Scientist: The target is an archaeal DUF4258 domain-containing protein: MKITFTFHAEERLKKRKLLKEEVIEAIEHPDKTIKKHGSYYYQKNLGRGIIEVVCEKTEKSLNVITIYWL

The starting antibody Fv, numbered sequentially along each chain, is: VH: EVQLVQSGAEVKKPGASVKVSCKASGYTFTDYIIHWVRQAPGQGLEWIGGINPDDGETYYRRKFQGRVTMTADTSTSTVYMELSSLRSEDTAVYYCARYLDDDDDSGNGLAYWGQGTLVTVSS VL: DVQVTQSPSSLSASVGDRVTITCRSSQSLLNPLGYNGLSWYLHKPGKAPQLLIYDASTRESGVPDRFSGSGSGTDFTLTISSLQPEDFATYYCLQGYSNNMTFGQGTKVEIK

Here is the predicted structure of the unmutated complex.
């Protein structure tokens, strides 16, 4: 499954001090997954903090909408 | 004051290439994606693609895939859009644009625009 | 690809008229955070496009309050409550939901 990022999420990575590979790791190997109304919330402890990745699943991709620190 | 200043008008023959520049100022260049939009005479606005200057990642509309190349030079805060194998229908005004300033969870609008660059393709 | 369709393609109006332009998307533009990836632009020949409305209904700074946006999901409306001489232009909606963008075909607002 292909992981894509919205333009909003792309710009937020730098502002929130995150790398795409950290976000991809959280999606692929989450500590916790919450499914809510067709949306996916992946939580991961990166060692330096816990992030939550907000995604929407489409036919062919998982689209990252935003990411924030918990 | 965010400013996007584009290179001057170009006249090209069919089959040639054109490279338009967009110099950014007034903000941290690597924080925002630069988008390219064109308008051919008598036609609507058309998104071509965009580039993230932070890592060089590009996004191209499928119709332009294979003919368009976008690059960024962080040392000059300048984005370039190159369109190859030009046809008469590529005659248009080309704009660069950037999303509005946003420190919260909104802001999906192109608020800042270059002045436009006329590219004319004629035999 | 997400398609967006504007209606009407053109209209004739007089100063003071209420103008309504619609934009319909082939897919929902509402994200999980409750924002719509839909914006509205005004474009005059020889000038760069001007952002009017973003996130479907939020007016950009400096845009007169006669411009308003509404709608969510697939159906969106730009309204000009009382048309002014400077409002004769072509209007575009833009979807920017994911990692591509699509403009509507435009609505030309002409003086009657």
């Amino acid at each position: 499954m292909k992981i894509t990022f919205t333009f909003h999420a792309e710009e937020r990575l730098k502002k929130r001090k995150l790398l795409k590979e950290e976000v991809i790791e959280a999606i692929e190997h989450p500590d916790k997954t919450i499914k809510k109304h067709g949306s996916y919330y992946y939580q991961k402890n990166l060692g330096r903090g816990i992030i939550e990745v907000v995604c929407e699943k489409t036919e062919k991709s998982l689209n990252v909408i935003t990411i924030y620190w918990l | 004051e965010v400013q996007l200043v584009q290179s001057g008008a170009e006249v090209k023959k069919p089959g040639a290439s054109v490279k338009v520049s967009c110099k950014a100022s007034g903000y941290t260049f690597t924080d925002y994606i630069i988008h390219w939009v064109r308008q051919a005479p008598g036609q609507g606005l058309e998104w071509i693609g965009g580039i993230n200057p932070d890592d060089g990642e590009t996004y191209y509309r499928r119709k332009f895939q294979g003919r368009v190349t976008m690059t960024a030079d962080t040392s000059t805060s300048t984005v370039y859009m190159e369109l190859s194998s030009l046809r008469s229908e590529d005659t248009a005004v080309y704009y660069c644009a950037r999303y509005l300033d946003d420190d919260d969870d909104s802001g999906n609008g192109l608020a800042y625009w270059g002045q436009g660059t006329l590219v004319t393709v004629s035999s | 690809d997400v398609q967006v369709t504007q209606s009407p393609s053109s209209l004739s109006a007089s100063v003071g008229d209420r103008v309504t332009i619609t934009c319909r998307s082939s897919q929902s533009l509402l994200n999980p955070l409750g924002y719509n990836g839909l914006s509205w632009y005004l474009h005059k020949p020889g000038k760069a496009p001007q952002l009017l409305i973003y996130d479907a209904s939020t007016r950009e700074s400096g845009v007169p309050d006669r411009f308003s946006g509404s709608g969510s999901g697939t159906d969106f409306t730009l309204t000009i409550s009382s048309l002014q001489p400077e409002d004769f232009a072509t209007y575009y909606c833009l979807q920017g939901y994911s990692n591509n963008m699509t403009f509507g075909q435009g609505t030309k607002v002409e003086i009657k």

Colleague: All the structures and binding effects here are computed predictions, not measurements.

Scientist: What does light S98H, in CDR-L3, do?

Colleague: This design is predicted to bind more weakly than the start. Light Ser98 hydrogen bonds to target Asn63 and pairs backbone to backbone with target Phe7. Histidine may be too large here, but it yields no reliable pose to inspect.

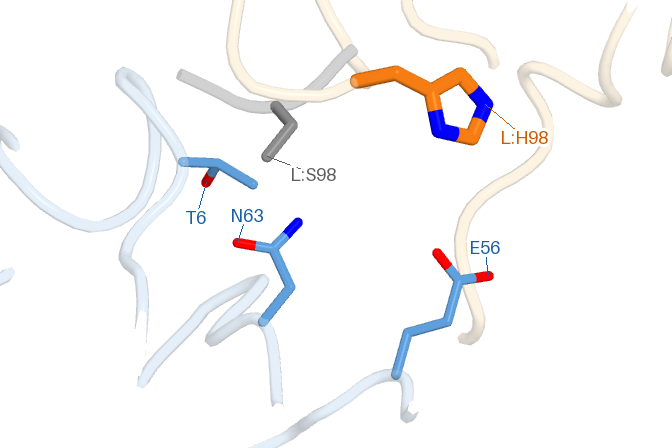
Light S98H, with the old side chain gray, the new one orange, and target Thr6, Glu56 and Asn63 blue. Each close-up shows one of several predicted models, with close polar atoms joined by dashes; some don't hold up in repeat predictions, and the text doesn't count them.

Scientist: And light S98F, at the same position?

Colleague: Predicted binding is far weaker. Again the pose is uncertain, so I can only infer that a bulky ring disrupts the close approach serine allows. The start remains the running best.

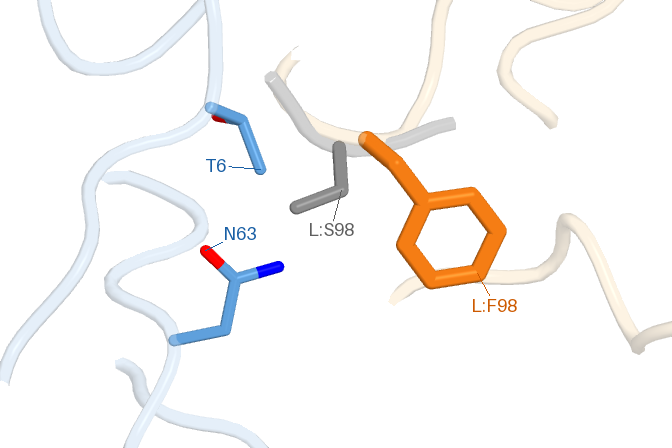
Light S98F with target Thr6 and Asn63.

Scientist: What about light P32S, in CDR-L1?

Colleague: It is predicted to bind more tightly and becomes the running best. Proline rests against target Ser39, Val54 and Ile65, whereas serine hydrogen bonds to Ser39. In this setting, the polar bond may outweigh the lost packing.

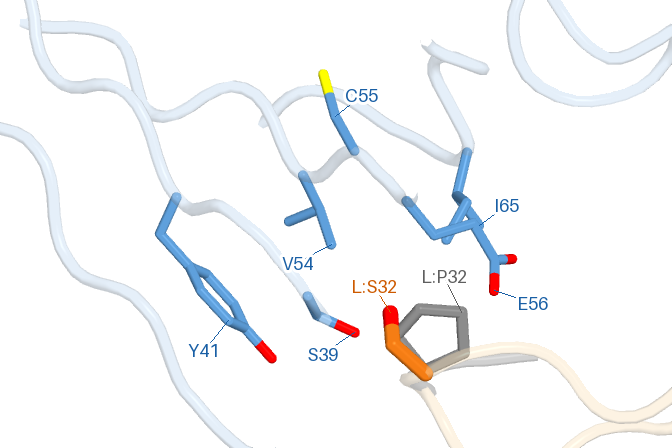
Light P32S with target Ser39, Val54, Glu56 and Ile65.

Scientist: How does heavy S106T, in CDR-H3, compare with that?

Colleague: Predicted binding is essentially unchanged, so serine stays. Both residues only graze target His8, and the extra methyl group seems to find little to do.

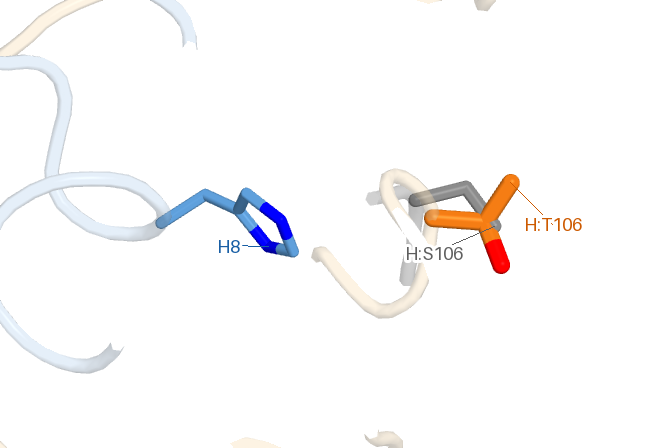
Heavy S106T with target His8.

Scientist: And heavy D102S, in the same loop?

Colleague: Predicted binding is stronger. Aspartate only brushes target Arg12 and Lys15 in the running best, while serine makes a backbone hydrogen bond to Lys15. Light Leu33 also gains contact with target Ile65. A small neutral residue may settle more easily than a carboxylate that forms no salt bridge. This substitution is carried forward with light P32S.

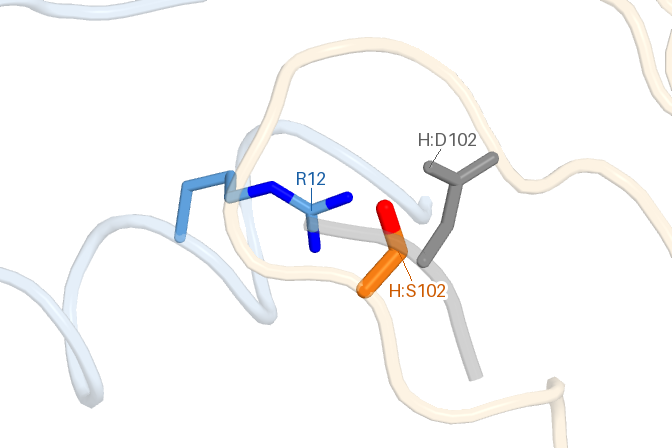
Heavy D102S with target Arg12.

Scientist: What happens with heavy D105Y, also in CDR-H3?

Colleague: The design is predicted to bind more weakly. Aspartate hydrogen bonds to target Thr66 and Tyr68, while tyrosine merely lies against them. Among other shifts, light Ser32 loses a hydrogen bond to target Glu56. The new contacts apparently do not repay the lost bonds, and aspartate stays.

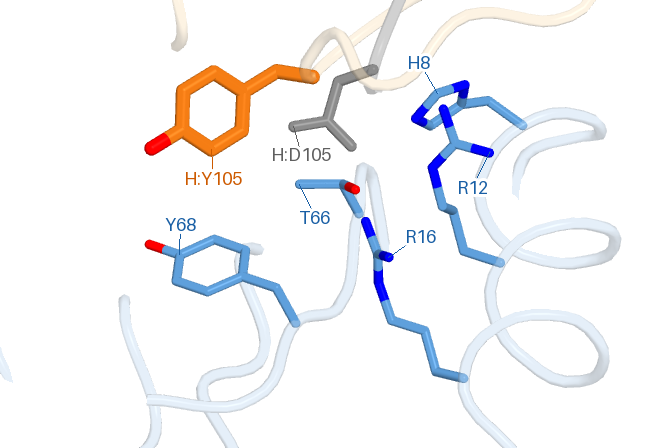
Heavy D105Y with target His8, Arg12, Arg16, Thr66 and Tyr68.

Scientist: What does light N31Y do in CDR-L1?

Colleague: It weakens predicted binding and is dropped. Asparagine sits against target Ile65, and tyrosine keeps that contact while reaching target Thr6. Heavy Ser106 also gains a backbone hydrogen bond to target His8, so the contacts do not explain the result.

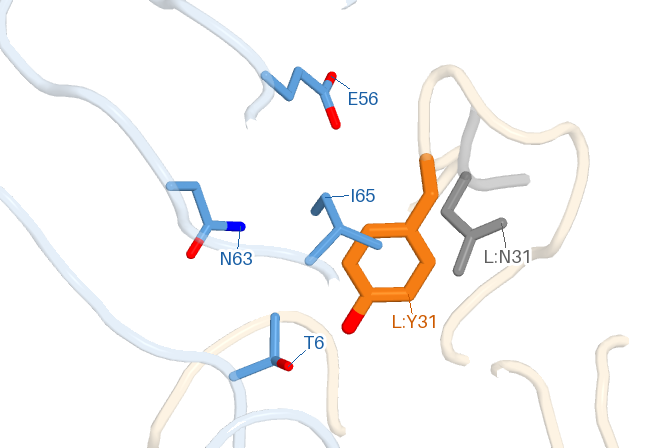
Light N31Y with target Thr6, Glu56, Asn63 and Ile65.

Scientist: And light L33F, two residues along?

Colleague: This one is predicted to bind far more weakly, so leucine stays. Phenylalanine keeps leucine's contact with target Ile65 and adds Thr66. However, heavy Tyr32 loses its hydrogen bond and packing with target Lys15, and heavy Asp103 loses its backbone bond to target Arg16. The larger ring may shift how the whole antibody sits.

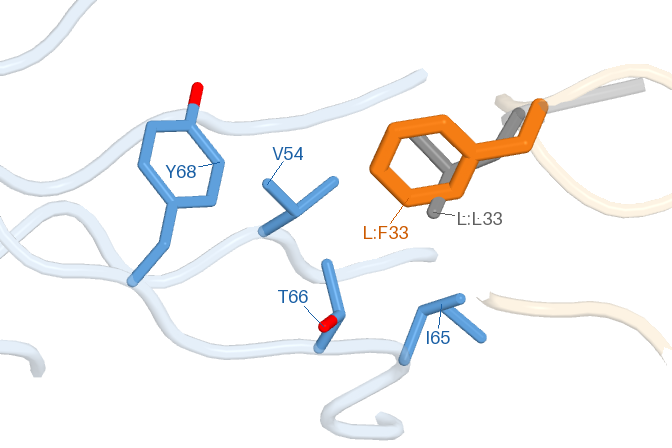
Light L33F with target Val54, Ile65, Thr66 and Tyr68.

Scientist: Back in CDR-H3, how does heavy D105S fare?

Colleague: Predicted binding is weaker than for the running best. Serine only skims target His8, giving up aspartate's hydrogen bonds to Thr66 and Tyr68, although heavy Asp104 gains a salt bridge with target Arg16. Since neither serine nor tyrosine matches the retained aspartate, its carboxylate probably matters.

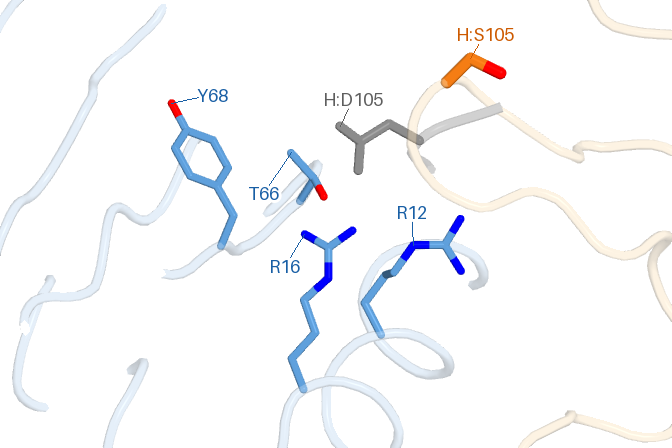
Heavy D105S with target Arg12, Arg16, Thr66 and Tyr68.

Scientist: What about light S98D, in CDR-L3?

Colleague: It is predicted to bind more weakly and is set aside. Serine's backbone hydrogen bond with target Phe7 gives way to a glancing contact, though light Asn99 picks up bonds to the backbone of target Phe5 and Phe7. Together with histidine and phenylalanine, this suggests there is little room beyond serine.

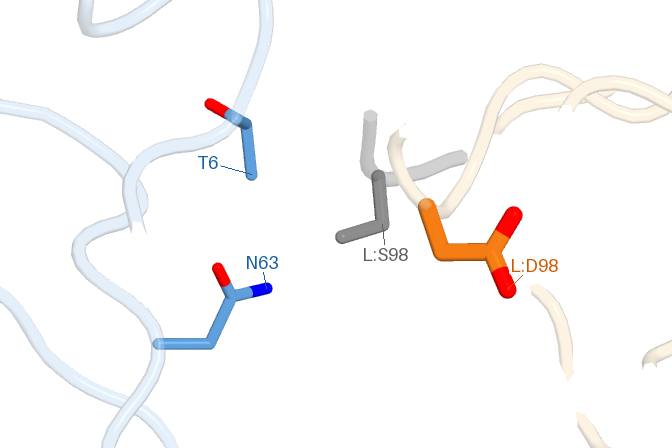
Light S98D with target Thr6 and Asn63.

Scientist: And heavy E57K, a charge reversal in CDR-H2?

Colleague: The design is predicted to bind more tightly and becomes the running best. Glutamate forms a salt bridge with target Lys20 but lies near the negatively charged target Glu10. Lysine hardly contacts either. Meanwhile, heavy Asp55 takes over the bridge to Lys20, and heavy Asp105 gains a hydrogen bond and packing with target His8. Relief of repulsion is a plausible reason.

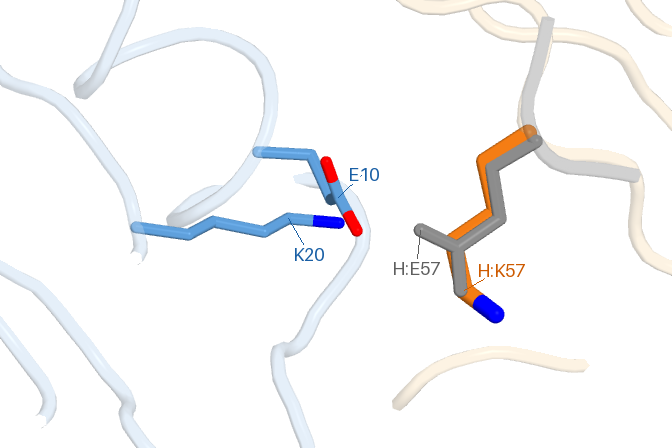
Heavy E57K with target Glu10 and Lys20.

Scientist: What does heavy D103T do in CDR-H3?

Colleague: Predicted binding is weaker, so aspartate remains. Its backbone hydrogen bond to target Arg16 becomes a faint contact with threonine, and heavy Asp105 lets go of target His8. The branched side chain may reshape the loop, or the lost charge may matter near the target's arginines.

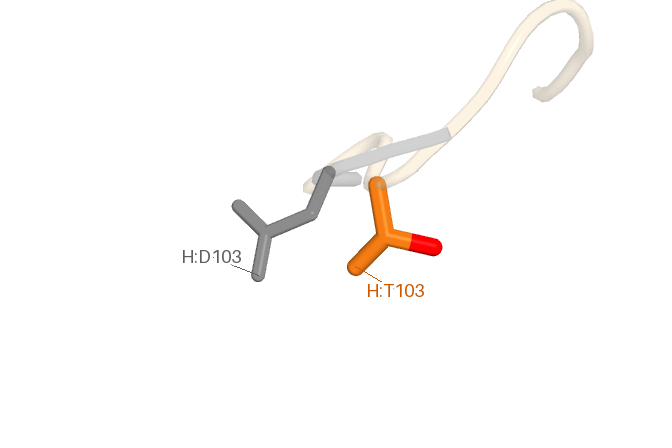
Heavy D103T, with no target residue close enough to draw.

Scientist: What about light S32P, which returns proline to CDR-L1?

Colleague: Predicted binding is stronger, and proline is carried forward. Serine's hydrogen bonds to target Ser39 and Glu56 are exchanged for packing against Ser39, Val54 and Ile65. This reverses the earlier ranking. Heavy D102S and E57K are now present, so the preference may depend on context, but the contacts do not establish why.

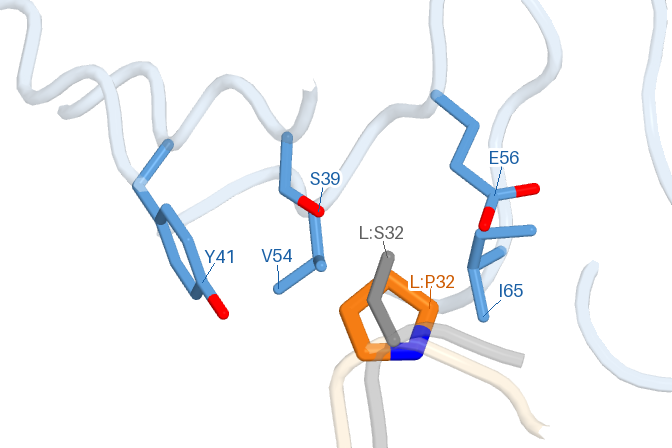
Light S32P with target Ser39, Val54, Glu56 and Ile65.

Scientist: How does heavy D101Y, in CDR-H3, compare?

Colleague: It is predicted to bind more weakly and is not kept. Aspartate has no lasting target contact, and tyrosine only grazes target Lys15. Heavy Ser102 loses its backbone bond to that lysine, and heavy Asp31 loses contact with target Lys14, suggesting that the ring disturbs its surroundings.

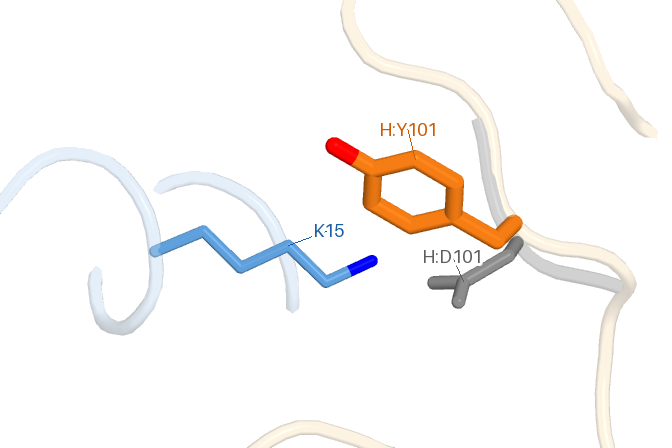
Heavy D101Y with target Lys15.

Scientist: And heavy Y59R, in CDR-H2?

Colleague: Predicted binding is far weaker, so tyrosine stays. It lies against target Phe7 and hydrogen bonds to target Glu10. Arginine gives no dependable pose, but a positive charge presumably cannot replace that combination of ring and hydroxyl.

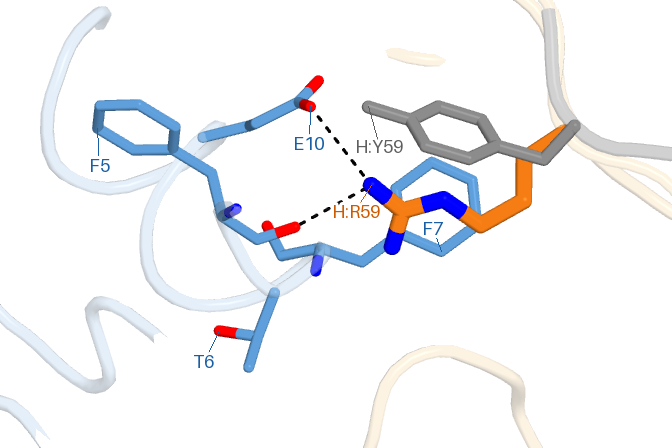
Heavy Y59R with target Phe5, Thr6, Phe7 and Glu10.

Scientist: Which design ranks highest overall?

Colleague: The one with heavy E57K and D102S, and light Pro32 as at the start. It has a confidently modelled interface and is predicted to bind far more tightly than the starting design.

Its sequence is: VH: EVQLVQSGAEVKKPGASVKVSCKASGYTFTDYIIHWVRQAPGQGLEWIGGINPDDGKTYYRRKFQGRVTMTADTSTSTVYMELSSLRSEDTAVYYCARYLDSDDDSGNGLAYWGQGTLVTVSS VL: DVQVTQSPSSLSASVGDRVTITCRSSQSLLNPLGYNGLSWYLHKPGKAPQLLIYDASTRESGVPDRFSGSGSGTDFTLTISSLQPEDFATYYCLQGYSNNMTFGQGTKVEIK

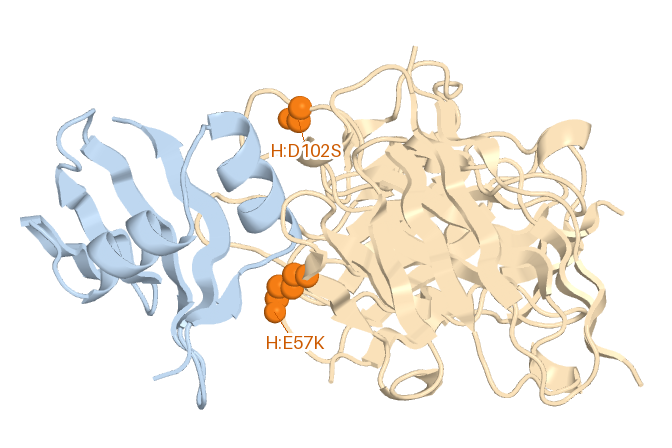
The final complex, with the target pale blue, the binder pale orange, and the side chains changed by heavy E57K and D102S as orange spheres.

Scientist: So what does this target want from a binder?

Colleague: The predictions favor surrounding target Phe7 with largely aromatic and hydrophobic side chains, including heavy Ile33, His35, Trp47, Tyr59 and Tyr99 and light Met101, though only Tyr59 is varied here. Beside them, a small serine at light 98 preserves the backbone pairing.

On the polar surface, heavy Asn52 and Tyr59 hydrogen bond to target Glu10, while heavy Asp54 and Asp55 pair with target Lys14 and Lys20. The predictions prefer lysine to glutamate at heavy 57 and serine to aspartate at heavy 102. They favor keeping heavy Asp101, Asp103 and Asp105, the last engaging target His8, Arg16 and Thr66.

Against the target strands bearing Val54, Ile65 and Thr66, they favor light Asn31, Leu33 and, in the final setting, Pro32. They disfavor aromatic replacements at light 31, 33 and 98 or heavy 101 and 105, even where the ring adds contacts.